Biochemist: Which surface of the target does this nanobody cover?

Structural biologist: Mostly beta strands and their adjoining loops on a calcium-binding protein from Microcystis, with polar side chains beside a hydrophobic patch. All the structures and binding outcomes we discuss are computed, not measured.

Biochemist: The target sequence is: MADFYGTSGNNTINRIGSNTNDRLFGLNGNDTLTGGNGNDWLQGASGGAGTTAHIDLDVLLGGGGTDYYVLGTGNTSFYMSSGYATLREFDIRYDWVVLANGIDYYSSRIQLQTINISGGSAADTLISLDGNLIGVIEDRNFTTVDRGQLFLNSNQVTQGW

The starting nanobody is: QVQLQESGGGLVQAGGSLRLSCAASAAVYNANMLGWYRQAPGKERAAAAAAFRSGSVIAADSVKGRFTISRDNAKNTVYLQMNSLKPEDTAVYYCAAYSSNSDEPDYWGQGTQVTVSS

Backbone model:
Amino acid sequence: MADFYGTSGNNTINRIGSNTNDRLFGLNGNDTLTGGNGNDWLQGASGGAGTTAHIDLDVLLGGGGTDYYVLGTGNTSFYMSSGYATLREFDIRYDWVVLANGIDYYSSRIQLQTINISGGSAADTLISLDGNLIGVIEDRNFTTVDRGQLFLNSNQVTQGW
Amino acid sequence: QVQLQESGGGLVQAGGSLRLSCAASAAVYNANMLGWYRQAPGKERAAAAAAFRSGSVIAADSVKGRFTISRDNAKNTVYLQMNSLKPEDTAVYYCAAYSSNSDEPDYWGQGTQVTVSS
């Protein structure tokens, strides 16, 4: 397991071809994170959205394996002021969208809408929390899946693989 | 009863600007997402931009940097500011709203024509 950190600027962290379980942290700015193979942690934002108004337009690509597309950790939800994460090539059989602790992803606080607005010609799933766009799953329609197959809270993530 | 009403369409020269308005009833304006769709001649209706209740926005790649969606909560109105217009932006523009988890908007306006001449 290796940790890779960006800066407060726009960063690219590209682990394509890696077979290790990596943790990628984009911090502030518009970041592009590619995990490669392995089970990866992709965190485009640096938390604290409620205290600092930053635009974080991040692109997350987990690649092969079981990957965690992180939209919140601890008690902090990312993207709540502006910005959002774009989740590319999401594979619901293996991958997870990670939310802050205490977010009941079966509640009406989480809403899913399908719209074709990003990526290819297939519909996308737009994830909002309390009326804030936090994530876009490109070219996937997950509005009718069991949300327990899609979401985890950060304290539910088992990182021993 | 009209729940979404577009206005502001018209004829404009390429490179020009136009601002569309969508007046919504109070109930529809509180929908989770309001958006602008467009239908060019011979094409399917496609999303151009969307705004969420709390102010988050997203735009299609074809209009990013040229079109800006915004809201005026005091007037229950959503705007589409269209700059650097091209002839391929010629379309009927529709306001739409999602109030539930679904694959399509729950409400549509009647549309307003935008024509961009070369």

Numbering runs sequentially along each chain, without an antibody scheme. Would skipping F52Y+N101R mean missing a better binder?

Structural biologist: The binder's F52, in CDR2, rests against target L126, S128 and L133, while N101 in CDR3 hydrogen-bonds to the target's L112 backbone. You can skip it: predicted binding is far worse. The model cannot place this binder reliably, so its contacts are unknown. A buried hydroxyl or a bulky arginine could be responsible.

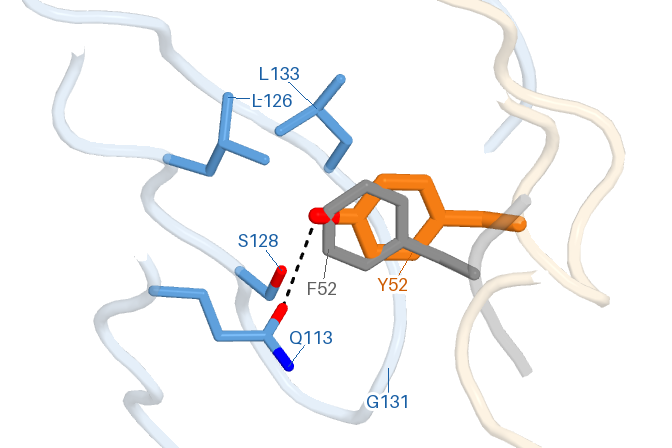
F52Y is shown with the old side chain in gray, the new in orange, and target Q113, L126, S128, G131 and L133 in blue. These views use one predicted model apiece and draw its polar contacts as dashes; the text goes by what most predictions agree on, which may be fewer bonds.

Biochemist: Does F52L+S56N improve or worsen binding?

Structural biologist: It replaces that same ring and CDR2's S56, which touches target L133 and hydrogen-bonds to its backbone. Predicted binding worsens greatly, again without a trustworthy placement. Leucine may cover the patch less well, or asparagine may be too long for serine's bond; I can't separate them.

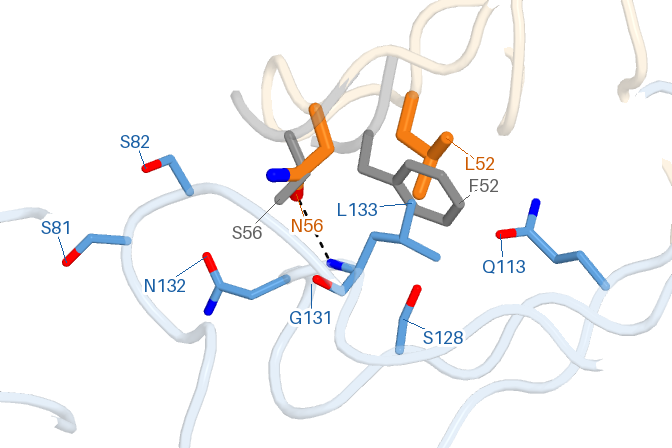
F52L+S56N is shown near target S82, S128, N132 and L133.

Biochemist: The binder's R53, in CDR2, only grazes target G131. Does R53D impair binding?

Structural biologist: Yes, it is predicted to. Aspartate also just grazes G131, but binder S54 loses its backbone hydrogen bond to that residue, and binder S100 loses its bond to target Q113. Reversing the charge may shift how the loops sit.

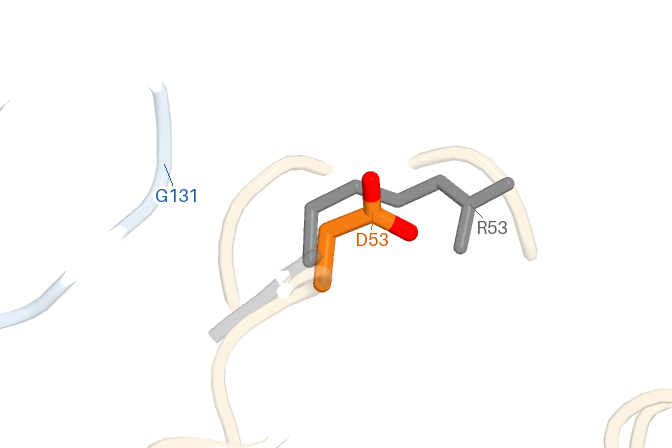
R53D is shown beside target G131.

Biochemist: Would R53K, at that same glancing contact, be a step backward?

Structural biologist: Yes, modelled binding worsens. Lysine stays marginal to G131. Binder M33 gains contact with target L126, but hydrogen bonds disappear from binder N32, S56 and D103 to target S128, L133 and T114, respectively. Positive charge alone apparently cannot stand in for arginine.

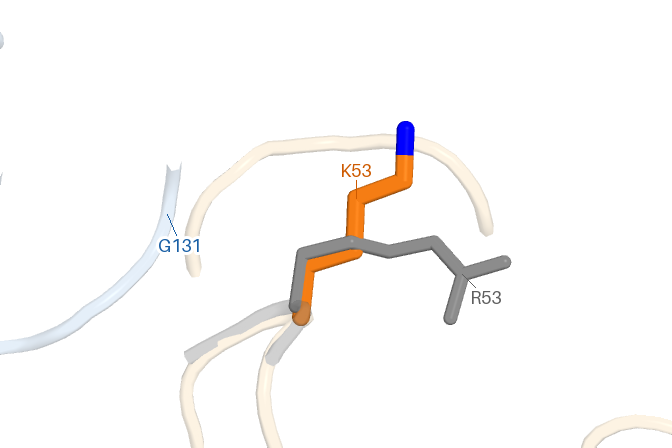
R53K is shown beside target G131.

Biochemist: If I leave out F52Y+Y98G, do I miss a better binder?

Structural biologist: Besides F52 on its hydrophobic patch, this alters CDR3's Y98, which lies against target Q113 and hydrogen-bonds to the T114 backbone. Leave it out; computed binding falls sharply. No dependable arrangement emerges. Glycine removes a whole ring and may loosen the loop, but F52Y could contribute too.

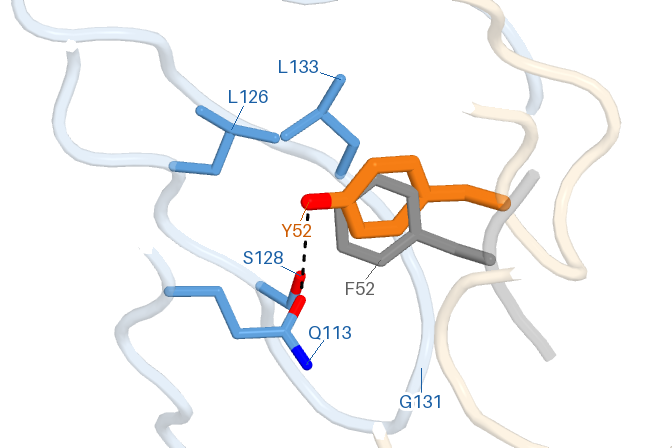
F52Y is shown among target Q113, L126, S128, G131 and L133.

Biochemist: Can you tell me whether S54G+N101S helps or hurts?

Structural biologist: The binder's S54, in CDR2, pairs backbones with target G131 and touches N132, while binder N101 bonds to the L112 backbone. The prediction is that it helps, so this becomes the working design. G54 keeps the G131 bond. S101 keeps the L112 bond, nestles against that residue, and adds hydrogen bonds to target Q111 and R147. Binder S102 also pairs backbones with L112. The smaller serine may let CDR3 approach the strand, though neither change is isolated.

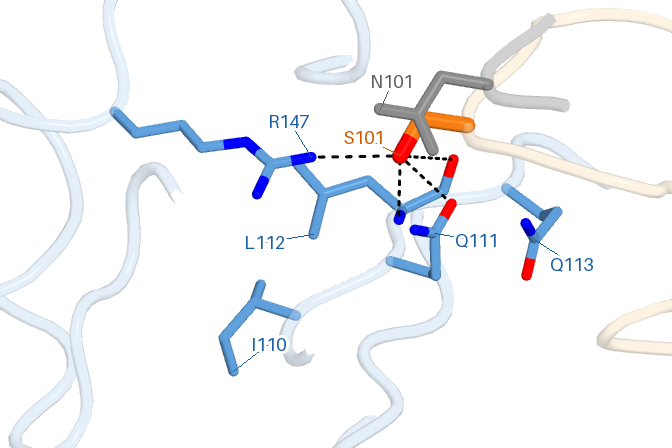
N101S is shown with target I110, Q111, L112, Q113 and R147.

Biochemist: Does I58L+D103T weaken the working design?

Structural biologist: CDR2's I58 contacts target Y84, I117 and L133, and CDR3's D103 hydrogen-bonds to target T114, N141 and T143. Binding is expected to weaken, yes. Leucine keeps the hydrophobic contacts and adds target L126, whereas threonine hardly reaches aspartate's partners. I suspect the lost carboxylate bonds, but can't exclude the leucine.

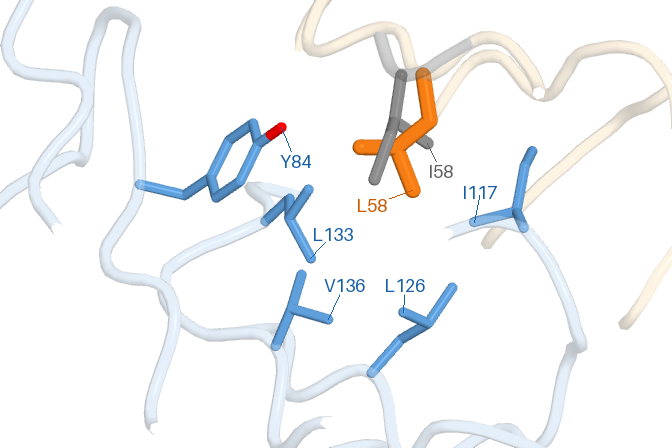
I58L is shown among target Y84, I117, L126, L133 and V136.

Biochemist: CDR1's M33 leans on target Q113, and binder R53 now rests against target G131. Would M33I+R53N set us back?

Structural biologist: No, it's a predicted step forward, and both changes join the working design. I33 still meets Q113, N53 only brushes G131, and framework A47 loses contact with target I115. Those contacts don't explain the gain. Isoleucine's lower flexibility might help, but either change could be responsible.

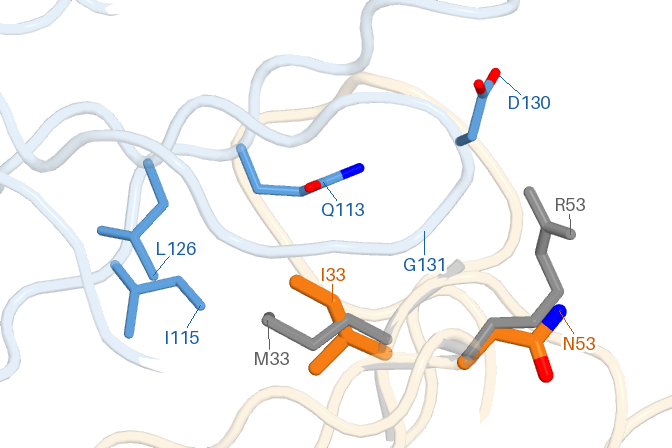
M33I+R53N is shown with target Q113, I115, L126, D130 and G131.

Biochemist: The backbone of CDR3's S100 hydrogen-bonds to target Q113. Would I lose a better binder by dropping S100A?

Structural biologist: No, predicted binding is about the same, so S100 stays. Alanine keeps that bond, and binder A47 picks up target I117. The hydroxyl seems dispensable, as suits a contact made through the backbone.

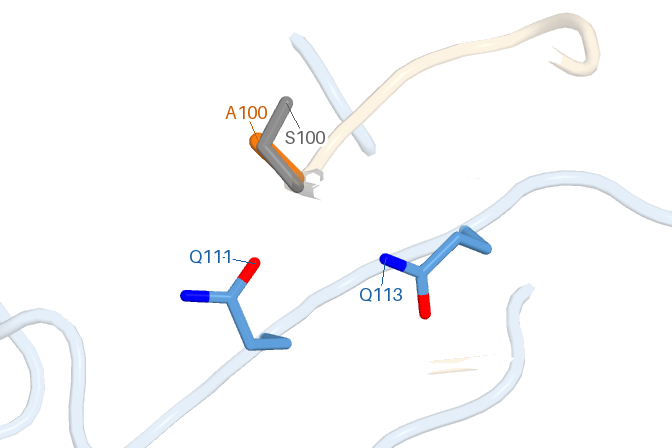
S100A is shown near target Q111 and Q113.

Biochemist: With binder I58 against target Y84, I117 and L133, and S100 bonded to Q113, is I58V+S100H better or worse?

Structural biologist: Neither; it looks neutral in the model and isn't carried forward. Valine keeps Y84 and I117 but loses L133, while histidine preserves the backbone bond. Both positions appear to have some latitude, unless opposing effects cancel.

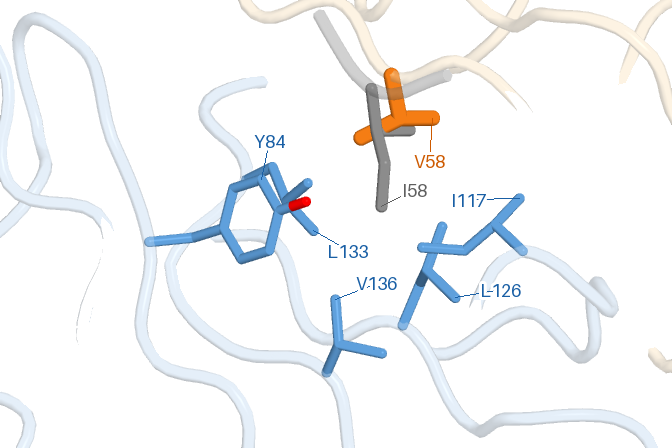
I58V is shown among target Y84, I117, L126, L133 and V136.

Biochemist: CDR1's N32 sits against target Q111 and hydrogen-bonds to Q113 and S128. Does N32K impair binding?

Structural biologist: Yes, severely, by the prediction. Lysine touches and bonds to Q111 but gives up Q113 and S128. Binder S100 and S101 also lose their bonds to Q113 and Q111, respectively, although binder S102 gains contact with target T143. A short amide both donates and accepts hydrogen bonds, and probably links this polar cluster in a way a long, charged donor cannot.

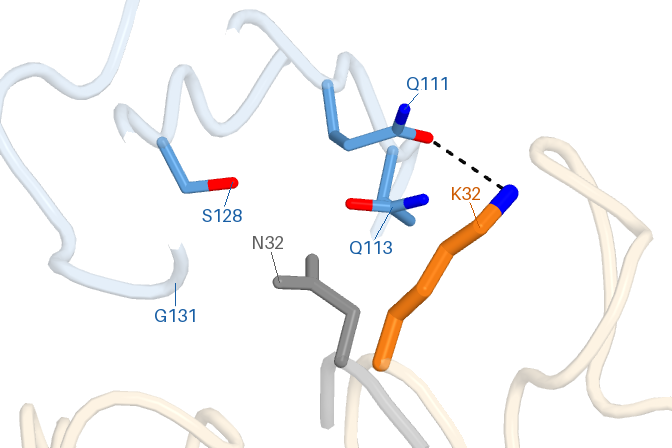
N32K is shown with target Q111, Q113, S128 and G131.

Biochemist: Next door, binder I33 lies against target Q113. Would I33Y be a step backward?

Structural biologist: Yes, a large one in computed binding. Tyrosine contacts target I115 instead, and binder D103 no longer rests against target T114. The rigid ring may not fit where methionine and isoleucine do.

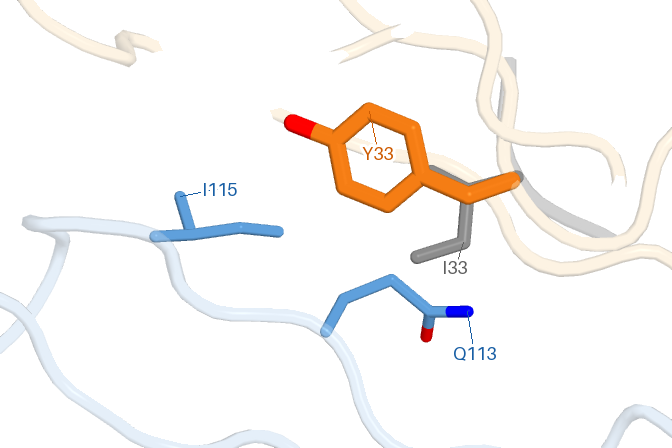
I33Y is shown near target Q113 and I115.

Biochemist: CDR3's S102 makes backbone-to-backbone hydrogen bonds with target L112 and T114. Would skipping S102A mean missing a better binder?

Structural biologist: Yes, keep it; predicted binding improves, and it enters the working design. Alanine retains the T114 bond, loses the L112 bond and settles against target T143. Binder N32 gains a bond to target Q111, and A47 meets target I117. Binder S101 releases Q111 and takes over from S100 in bonding to Q113. A methyl may suit T143 better than a hydroxyl does, though the wider rearrangement could matter as much.

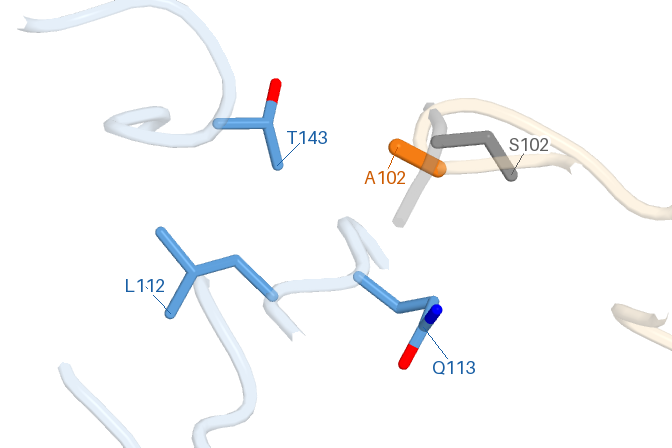
S102A is shown with target L112, Q113 and T143.

Biochemist: With A102 in place, binder I33 still contacts target Q113. Does I33Y improve or worsen this version?

Structural biologist: It greatly worsens modelled binding. Tyrosine now merely skims target L126. Binder S101 regains target L112 and R147 but loses Q113, while N32 loses its Q111 bond and A47 leaves I117. The same outcome in both backgrounds suggests the ring itself fits poorly.

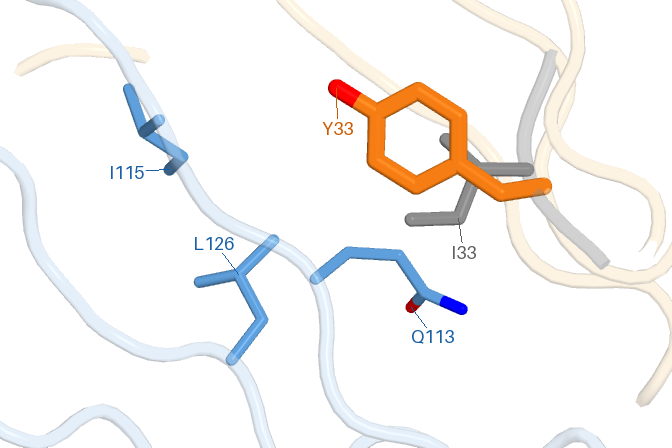
I33Y is shown near target Q113, I115 and L126.

Biochemist: The binder's S101 bonds to target Q113 through its backbone. Does S101G harm binding?

Structural biologist: Yes, the predicted loss is large. Glycine makes only faint contact with target Q111. Binder A102 loses its backbone bond to target T114, which D103 now makes instead; N32 loses its Q111 bond, and Y98 comes away from target I115. Glycine's flexibility may let CDR3 slip along the strand, so even a backbone contact can depend on the side chain.

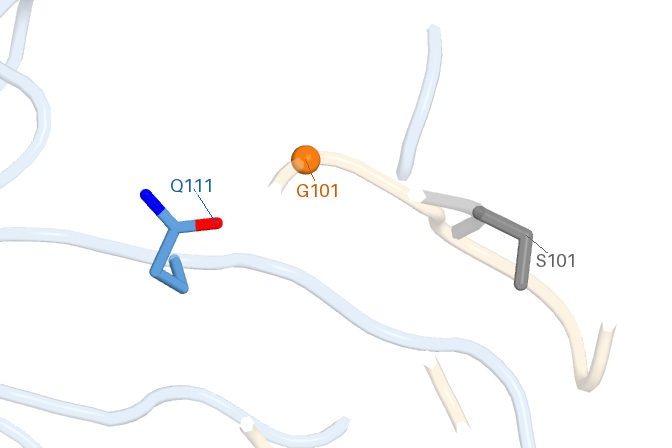
S101G is shown near target Q111, with the old binder laid onto the new pose.

Biochemist: The binder's S56 touches target N132 and L133 and bonds to the L133 backbone. Would S56A be a setback?

Structural biologist: Yes, expected binding is far worse. Alanine contacts target S82 and L133, but the hydrogen bond is gone. Binder F52 also loses target S128, and I58 loses L133. The hydroxyl probably anchors CDR2 so that its neighbors can pack.

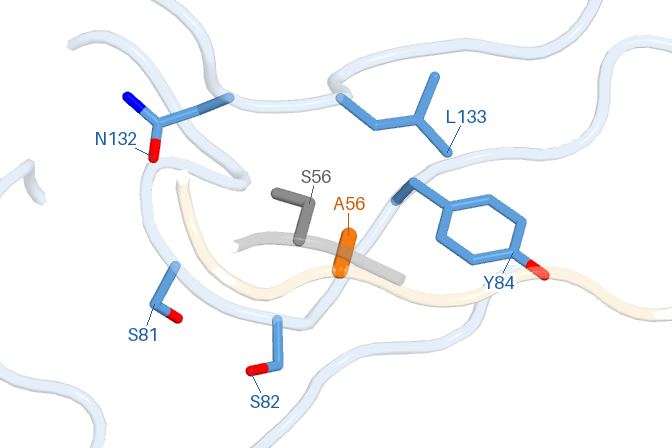
S56A is shown with target S81, S82, Y84, N132 and L133.

Biochemist: Which design is best overall?

Structural biologist: The one carrying M33I+R53N+S54G+N101S+S102A. It is predicted to bind far better than the start, with a confidently modelled interface.

Its sequence is: QVQLQESGGGLVQAGGSLRLSCAASAAVYNANILGWYRQAPGKERAAAAAAFNGGSVIAADSVKGRFTISRDNAKNTVYLQMNSLKPEDTAVYYCAAYSSSADEPDYWGQGTQVTVSS

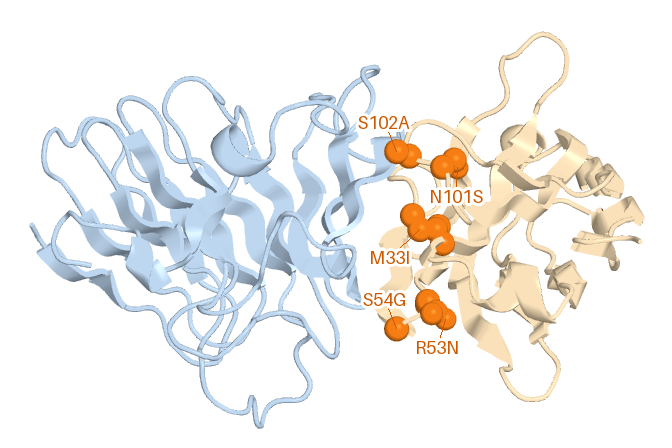
The final complex shows the target in pale blue and the binder in pale orange, with side chains that differ from the start as orange spheres.

Biochemist: So what does this target want from a binder?

Structural biologist: The predictions favor hydrophobic cover held in place by short polar side chains. In CDR2, F52 and I58 cover the patch formed by target Y84, I117, L126 and L133, with the S56 hydroxyl bonded to the L133 backbone. Phenylalanine is the safest choice at 52, although its replacements all come with other changes, and valine appears tolerable at 58. In CDR1, they favor asparagine at 32 to link target Q111, Q113 and S128, and a nonaromatic hydrophobic residue such as isoleucine at 33.

Along the target strand from Q111 to I115, they favor serine at binder position 101 and alanine at 102, flanked by Y98 and D103, whose support comes only from paired changes. Position 100 seems permissive. They argue against lysine at 32, tyrosine at 33, aspartate or lysine at 53, removing the hydroxyl at 56, and glycine at 101.